Student: The site has a distinctive cysteine, in a loop just before a helix. It belongs to our target, a gamma-butyrobetaine hydroxylase-like N-terminal domain-containing protein from Verrucomicrobiota.

Target: MPASLDLADAQVIGSQLAIRWRDGRESYLPLEDLRRHCPCALCQGESTATTAYAPKPKTYSPASFIVRSLQPVGGYALQIVWADGHATGIYPYSYLLSLGEGSAPPPGS

Starting 88-residue minibinder: NKELEKELDKLFKNQLKYAKIYEEHLKHAKKVGDKKDTLRVYKVILEEAEEYEEVLLILARKLKDRKMERKIKKEIKKYKKKIKKIAN

Predicted complex (target, then binder):
Amino acid sequence: MPASLDLADAQVIGSQLAIRWRDGRESYLPLEDLRRHCPCALCQGESTATTAYAPKPKTYSPASFIVRSLQPVGGYALQIVWADGHATGIYPYSYLLSLGEGSAPPPGS
Amino acid sequence: NKELEKELDKLFKNQLKYAKIYEEHLKHAKKVGDKKDTLRVYKVILEEAEEYEEVLLILARKLKDRKMERKIKKEIKKYKKKIKKIAN
């Protein structure tokens, strides 16, 4: 078990974020899943029934699932900026690993 | 209105939870990152706080709950001052 989880590489490949961890593990995260599981406070609050009462309900557009940029933060997290302008997602490496648990490269790779 | 009141309370408690998480993100970025990295994290957190406040206030106003409206404003203002101090 590594003392700390660290990112070796992260790339958007097709509709997935492919992560290689420094300890050799790999995570393959569909971009739609990343967006729908954005860990920011508002996204986590909106995943409850409260969206039924908000006067400005948000719907996803195709741009919501396109990554504009990936930015490492302080050696512990990855900020994902989406093409729809949503930029408040700071994804800790442990969260990314957890979301990608059990993932495998697509068949034919 | 009773269901809306419960959802506002839940959403406000969620903001308080994430305020602590975001403070830790900012402290970590400051400890291990440079000034640009710290400022970037601060701007993300500030943007989130302002968006979250807007949602909370809309719900509080729909409930005509002026006491909750003042509480939300006070808590978010206090939080914004705290993260600004950490980022400096």
């Amino acid at each position: 078990m590594p003392a700390s989880l660290d990112l070796a590489d992260a790339q958007v490949i097709g509709s997935q974020l492919a992560i290689r961890w420094r300890d050799g593990r790999e995570s393959y995260l569909p971009l739609e899943d990343l967006r729908r599981h954005c860990p920011c406070a508002l996204c986590q609050g909106e995943s409850t029934a409260t969206t039924a009462y908000a006067p400005k309900p948000k719907t996803y557009s195709p741009a919501s699932f396109i990554v504009r940029s990936l930015q490492p933060v302080g050696g512990y997290a990855l900020q994902i900026v989406w093409a729809d302008g949503h930029a408040t997602g700071i994804y800790p490496y442990s969260y990314l690993l957890s979301l990608g648990e059990g993932s495998a490269p697509p068949p034919g790779s | 209105n009773k269901e809306l009141e419960k959802e506002l309370d839940k959403l406000f408690k969620n903001q308080l939870k994430y305020a602590k998480i975001y403070e830790e993100h900012l402290k970590h970025a400051k400890k291990v990152g440079d000034k640009k990295d710290t400022l970037r994290v601060y701007k993300v957190i500030l943007e989130e706080a302002e968006e979250y406040e807007e949602v909370l206030l809309i719900l509080a106003r729909k409930l005509k709950d002026r006491k909750m409206e003042r509480k939300i404003k006070k808590e978010i203002k206090k939080y914004k001052k705290k993260i600004k101090k950490i980022a400096n």

Tutor: Every structure and outcome here is a computational prediction, with no assay behind it. All mutations are in the binder, and each mutant is compared with the baseline, the best design so far.

Student: Tyr18, in helix 1, rests against target Ala41 and Gln44. What does Tyr18→Val do?

Tutor: Computed binding goes down, and no reliable pose emerges. Valine probably cannot reach the surface the ring covers.

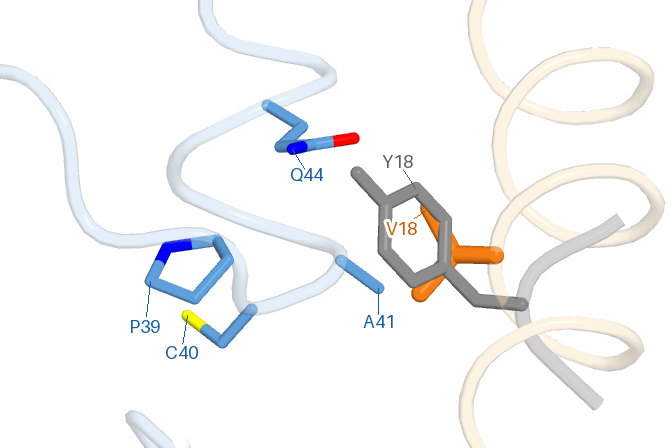
Tyr18→Val, with the old side chain gray, the new one orange, and target residues, including Ala41 and Gln44, blue. In every panel, a dashed line is a polar contact in that particular model; the text counts only contacts that most of the models share.

Student: One turn along, Tyr22 touches target Ala41 and hydrogen-bonds to its backbone. What about Tyr22→Phe?

Tutor: It comes out behind in the prediction, with its placement uncertain. Only the hydroxyl is removed, which suggests that the hydrogen bond matters here.

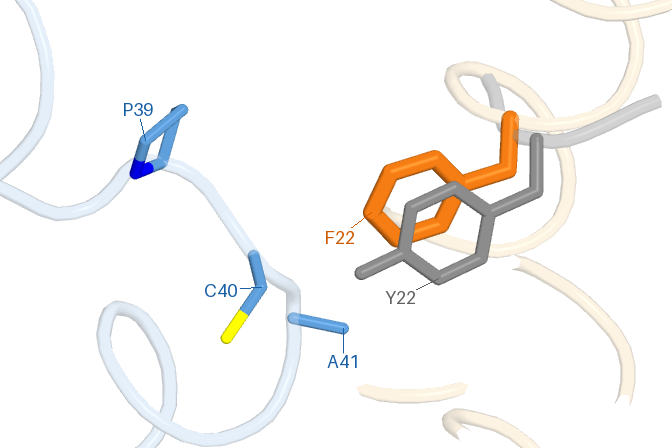
Tyr22→Phe beside target Pro39, Cys40 and Ala41.

Student: In helix 2, Leu59 lies against target Tyr53. How does Leu59→Tyr fare?

Tutor: About level by the score, so leucine stays. The tyrosine only grazes target Ala49 and Thr50, apparently adding little.

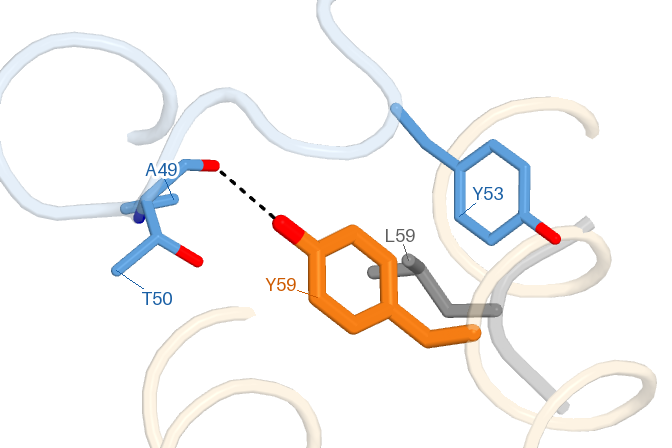
Leu59→Tyr near target Ala49, Thr50 and Tyr53.

Student: Back at the tyrosine bonded to target Ala41, what about Tyr22→Val?

Tutor: Computed binding drops sharply, leaving no dependable pose. Valine does worse than phenylalanine, so the ring probably contributes alongside the hydroxyl.

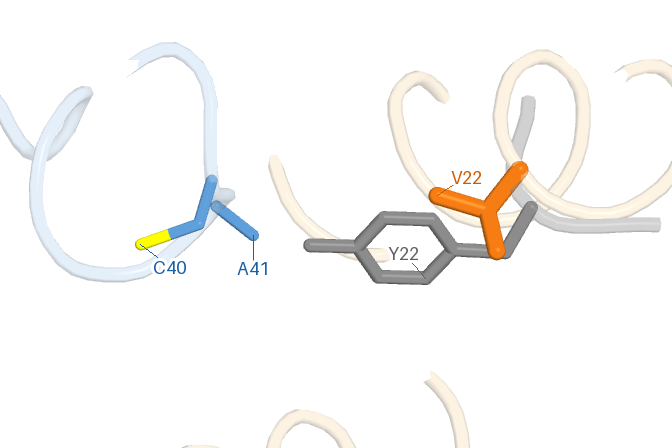
Tyr22→Val beside target Cys40 and Ala41.

Student: In helix 2, Glu48 touches target Cys40, Ala41, Leu42 and Thr88, hydrogen-bonding to the backbone of Ala41 and Leu42. Binder Val55 just brushes that leucine. What does Glu48→Asp + Val55→Phe do?

Tutor: It is expected to enhance affinity greatly and becomes the baseline. Asp48 keeps the backbone bonds, while Phe55 spreads across target Leu42, Gly45, Glu46, Thr50, Tyr53, Ala54 and Pro55. Binder Tyr18 now bonds to the backbone of target Pro39, while binder Asn14 and Tyr22 lose their bonds to target Ala41. The ring plausibly fills empty space, and a carboxylate suits the exposed amides at a helix's start, but neither mutation is tested alone.

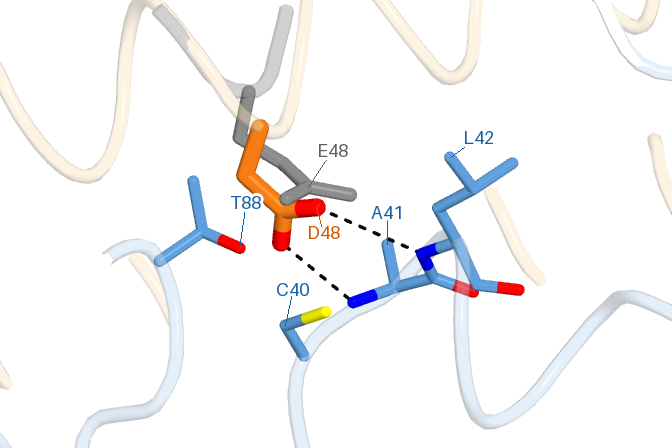
Glu48→Asp with target Cys40, Ala41, Leu42 and Thr88.

Student: Arg40, in helix 2, meets target Gln71 and hydrogen-bonds to Gln79 and the Pro72 backbone. And Arg40→Pro?

Tutor: That mutant is inferior by the score. Proline touches target Val73 but cannot donate those hydrogen bonds, and it may strain the helix.

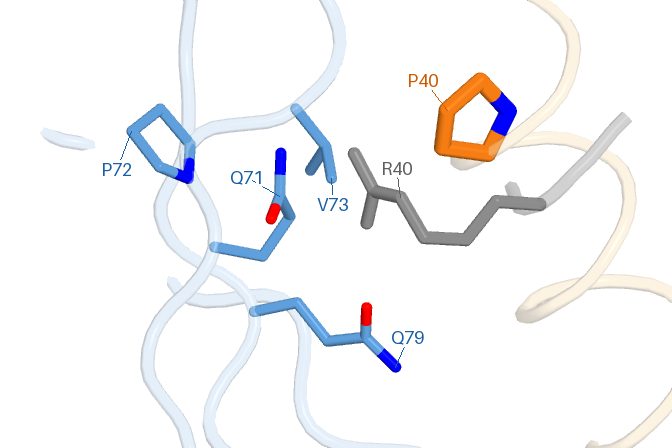
Arg40→Pro near target Gln71, Pro72, Val73 and Gln79.

Student: What about Arg40→Ser + Asp48→Trp, changing both that arginine and the aspartate bonded to target Ala41 and Leu42?

Tutor: It is far less likely to bind, by the model, which finds no convincing pose. Lost polar anchors or tryptophan's bulk could be responsible; the effects cannot be separated.

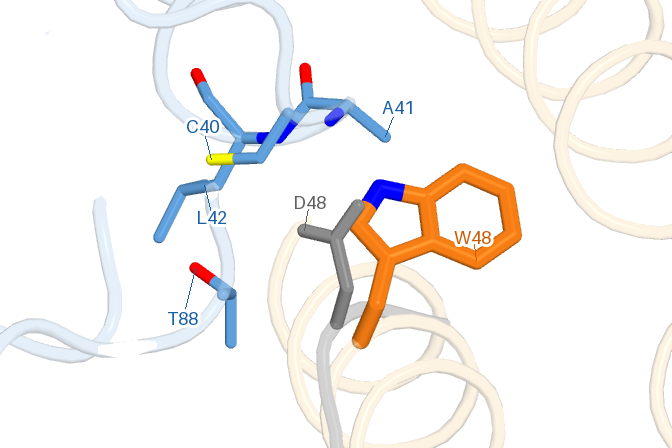
Asp48→Trp, overlaid on the baseline pose, with target Cys40, Ala41, Leu42 and Thr88.

Student: Leu4, in helix 1, contacts target Tyr53, and Val41, in helix 2, contacts target Val73. How does Leu4→Phe + Val41→Glu compare?

Tutor: It falls far behind in the prediction and cannot be placed reliably. A charge against the target's valine may be costly, though the larger ring could also interfere.

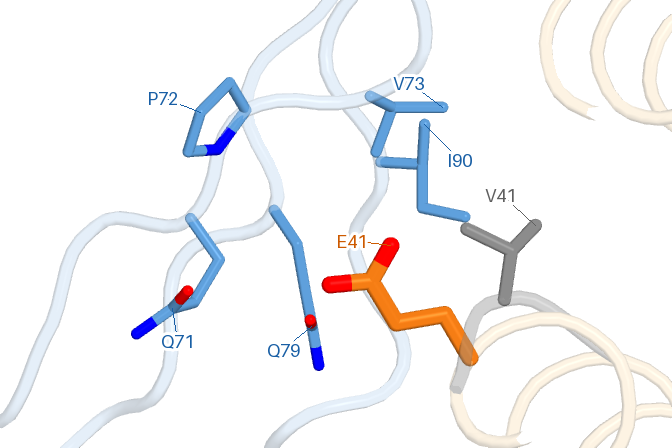
Val41→Glu, overlaid on the baseline pose, near target Val73, Gln79 and Ile90.

Student: Leu11, in helix 1, covers target Gly45, and binder Leu59 meets target Tyr53. What happens with Leu11→Asn + Leu59→Arg?

Tutor: Computed binding goes down steeply, with no trustworthy pose. Two hydrophobic contacts turn polar, probably making burial harder, but either mutation could dominate.

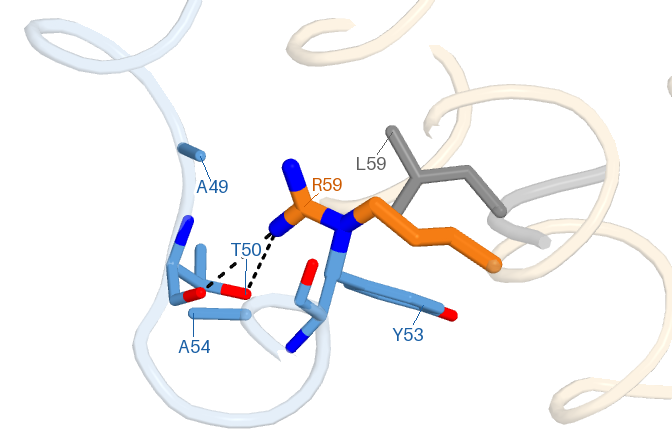
Leu59→Arg near target Thr50, Tyr53 and Ala54.

Student: Glu47, in helix 2, leans on target Thr88. And Glu47→His?

Tutor: It is far inferior by the score. Histidine still touches that threonine, so the local contact doesn't explain the drop. Elsewhere, binder Glu24 loses its contact with target Tyr76 and binder His25 loses a hydrogen bond to it, which may contribute.

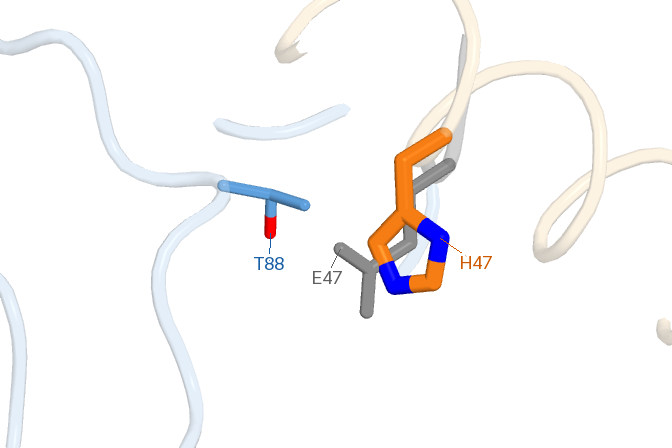
Glu47→His beside target Thr88.

Student: His28, in helix 1, also sits against target Tyr76. What does His28→Trp do?

Tutor: It is expected to reduce affinity substantially. Tryptophan keeps that contact, but binder Arg40 loses its bond to target Gln79, and binder His25 leaves target Ile90. The bigger ring may shift the surrounding fit.

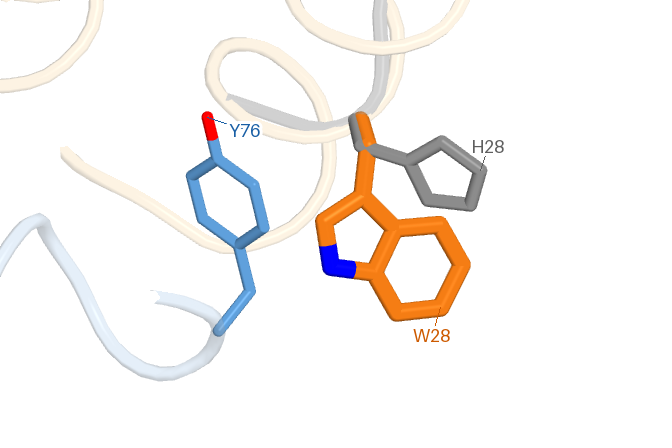
His28→Trp beside target Tyr76, with the old binder overlaid on the new pose.

Student: Tyr18 now covers target Pro39, Cys40 and Ala41, bonding to the proline's backbone. What about Tyr18→Gly?

Tutor: Binding is much less likely, by the model, and the pose is unresolved. Like valine, glycine lacks the ring and hydroxyl, and it may loosen the helix too.

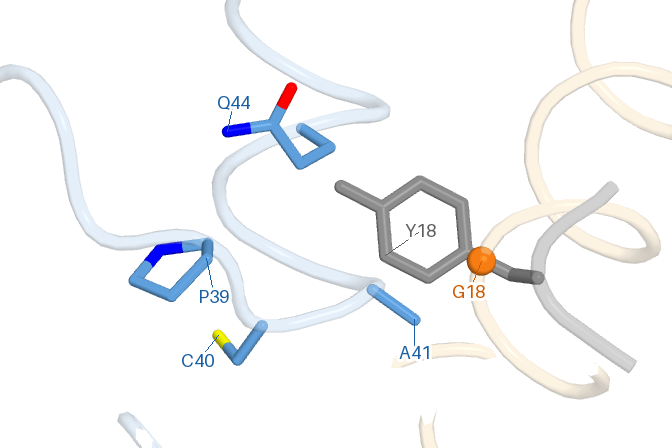
Tyr18→Gly near target Pro39, Cys40, Ala41 and Gln44.

Student: And Leu59→Ala, at the contact with target Tyr53?

Tutor: It comes out far behind in the prediction. Alanine hardly reaches that ring. Tyrosine also gives up this contact yet is tolerated in the starting design, so bulk may matter, or the position may count for more in this baseline.

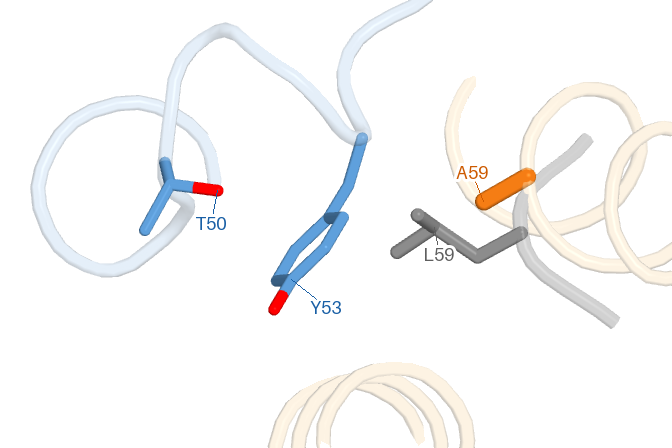
Leu59→Ala near target Thr50 and Tyr53.

Student: Glu24, in helix 1, touches target Tyr76, and Glu54, in helix 2, touches target Pro55. How does Glu24→Thr + Glu54→Asp fare?

Tutor: Computed binding falls a long way. Thr24 only skims the tyrosine, Asp54 has no lasting contact, and binder Tyr18 loses its hold on target Pro39. Both replacements are shorter and less helix-friendly, so either might be responsible.

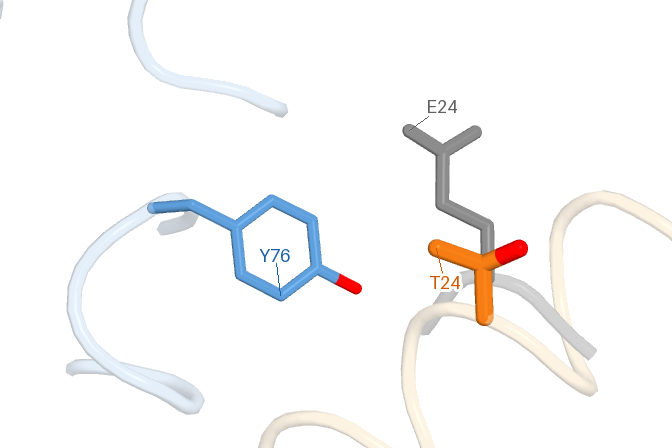
Glu24→Thr beside target Tyr76.

Student: Leu11 rests on target Gly45, while binder Asn14, a turn away, now has no stable partner. What about Leu11→Thr + Asn14→Tyr?

Tutor: The pair is markedly inferior by the score, with no well-defined pose. Both mutants with a polar residue at position 11 fare badly, hinting that leucine matters, though each carries another mutation.

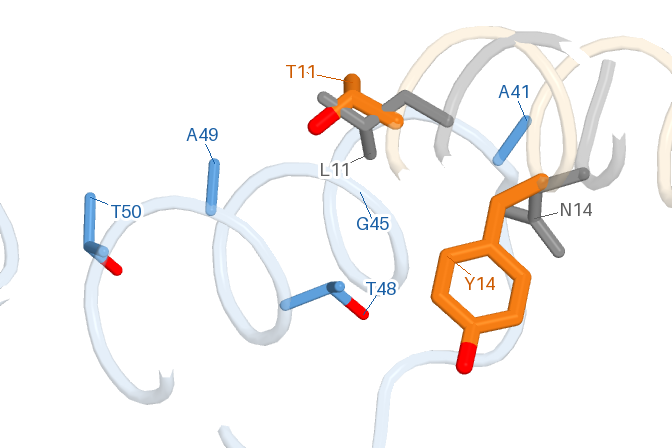
Leu11→Thr + Asn14→Tyr near target Ala41, Gly45, Thr48 and Ala49.

Student: And Asn14→Leu alone, at that unpartnered position?

Tutor: Computed binding goes up, making this the baseline. Leu14 settles against target Gln44, and binder Glu7 gains hydrogen bonds to target Thr50 and Thr51, although binder Glu51 loses a salt bridge to target Lys56. Leucine probably helps by covering the glutamine's nonpolar stem and steadying helix 1.

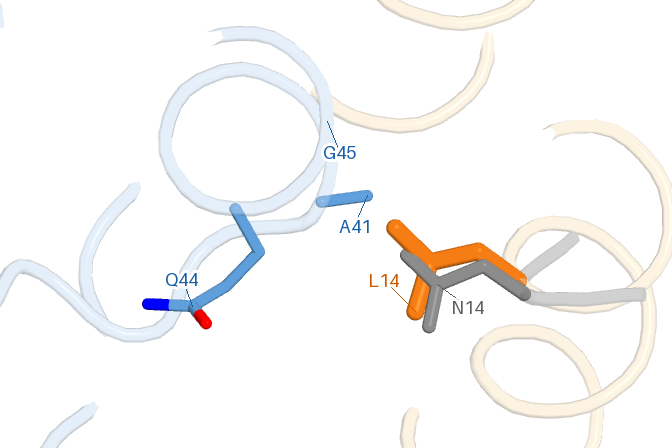
Asn14→Leu near target Ala41, Gln44 and Gly45.

Student: Which design is best overall?

Tutor: The one carrying Asn14→Leu + Glu48→Asp + Val55→Phe. It comes out far ahead of the start in the prediction, with a confidently modelled interface.

Final design: NKELEKELDKLFKLQLKYAKIYEEHLKHAKKVGDKKDTLRVYKVILEDAEEYEEFLLILARKLKDRKMERKIKKEIKKYKKKIKKIAN

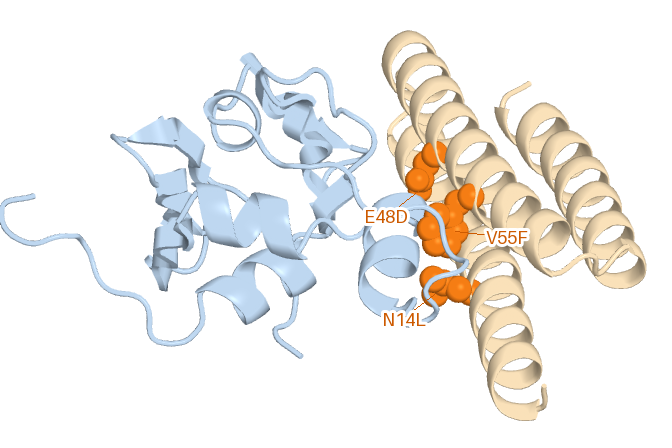
The final complex, with the target pale blue, the binder pale orange, and side chains that differ from the start as orange spheres.

Student: So what does this target want from a binder?

Tutor: The predictions favor two helices combining hydrophobic cover with hydrogen bonds to the target's backbone. In helix 1, that means Tyr18 at target Pro39 through Ala41, Leu14 at target Gln44, and probably Leu11 over target Gly45. Binder Tyr22 is preferred in the starting design, though it has no steady contact in the final one.

In helix 2, they favor Arg40 bonding to the target strands at Gln71 and Gln79, and a sizeable side chain such as Leu59 by target Tyr53. They also favor a pairing: Asp48 at the backbone of target Ala41 and Leu42, with Phe55 between target Leu42 and Pro55.

They disfavor shrinking the binder's Tyr18, Tyr22 or Leu59, and placing tryptophan at 28, proline at 40 or histidine at 47. Less certainly, since the evidence comes from paired mutations, they discourage making hydrophobic contacts polar or shortening binder Glu24 and Glu54.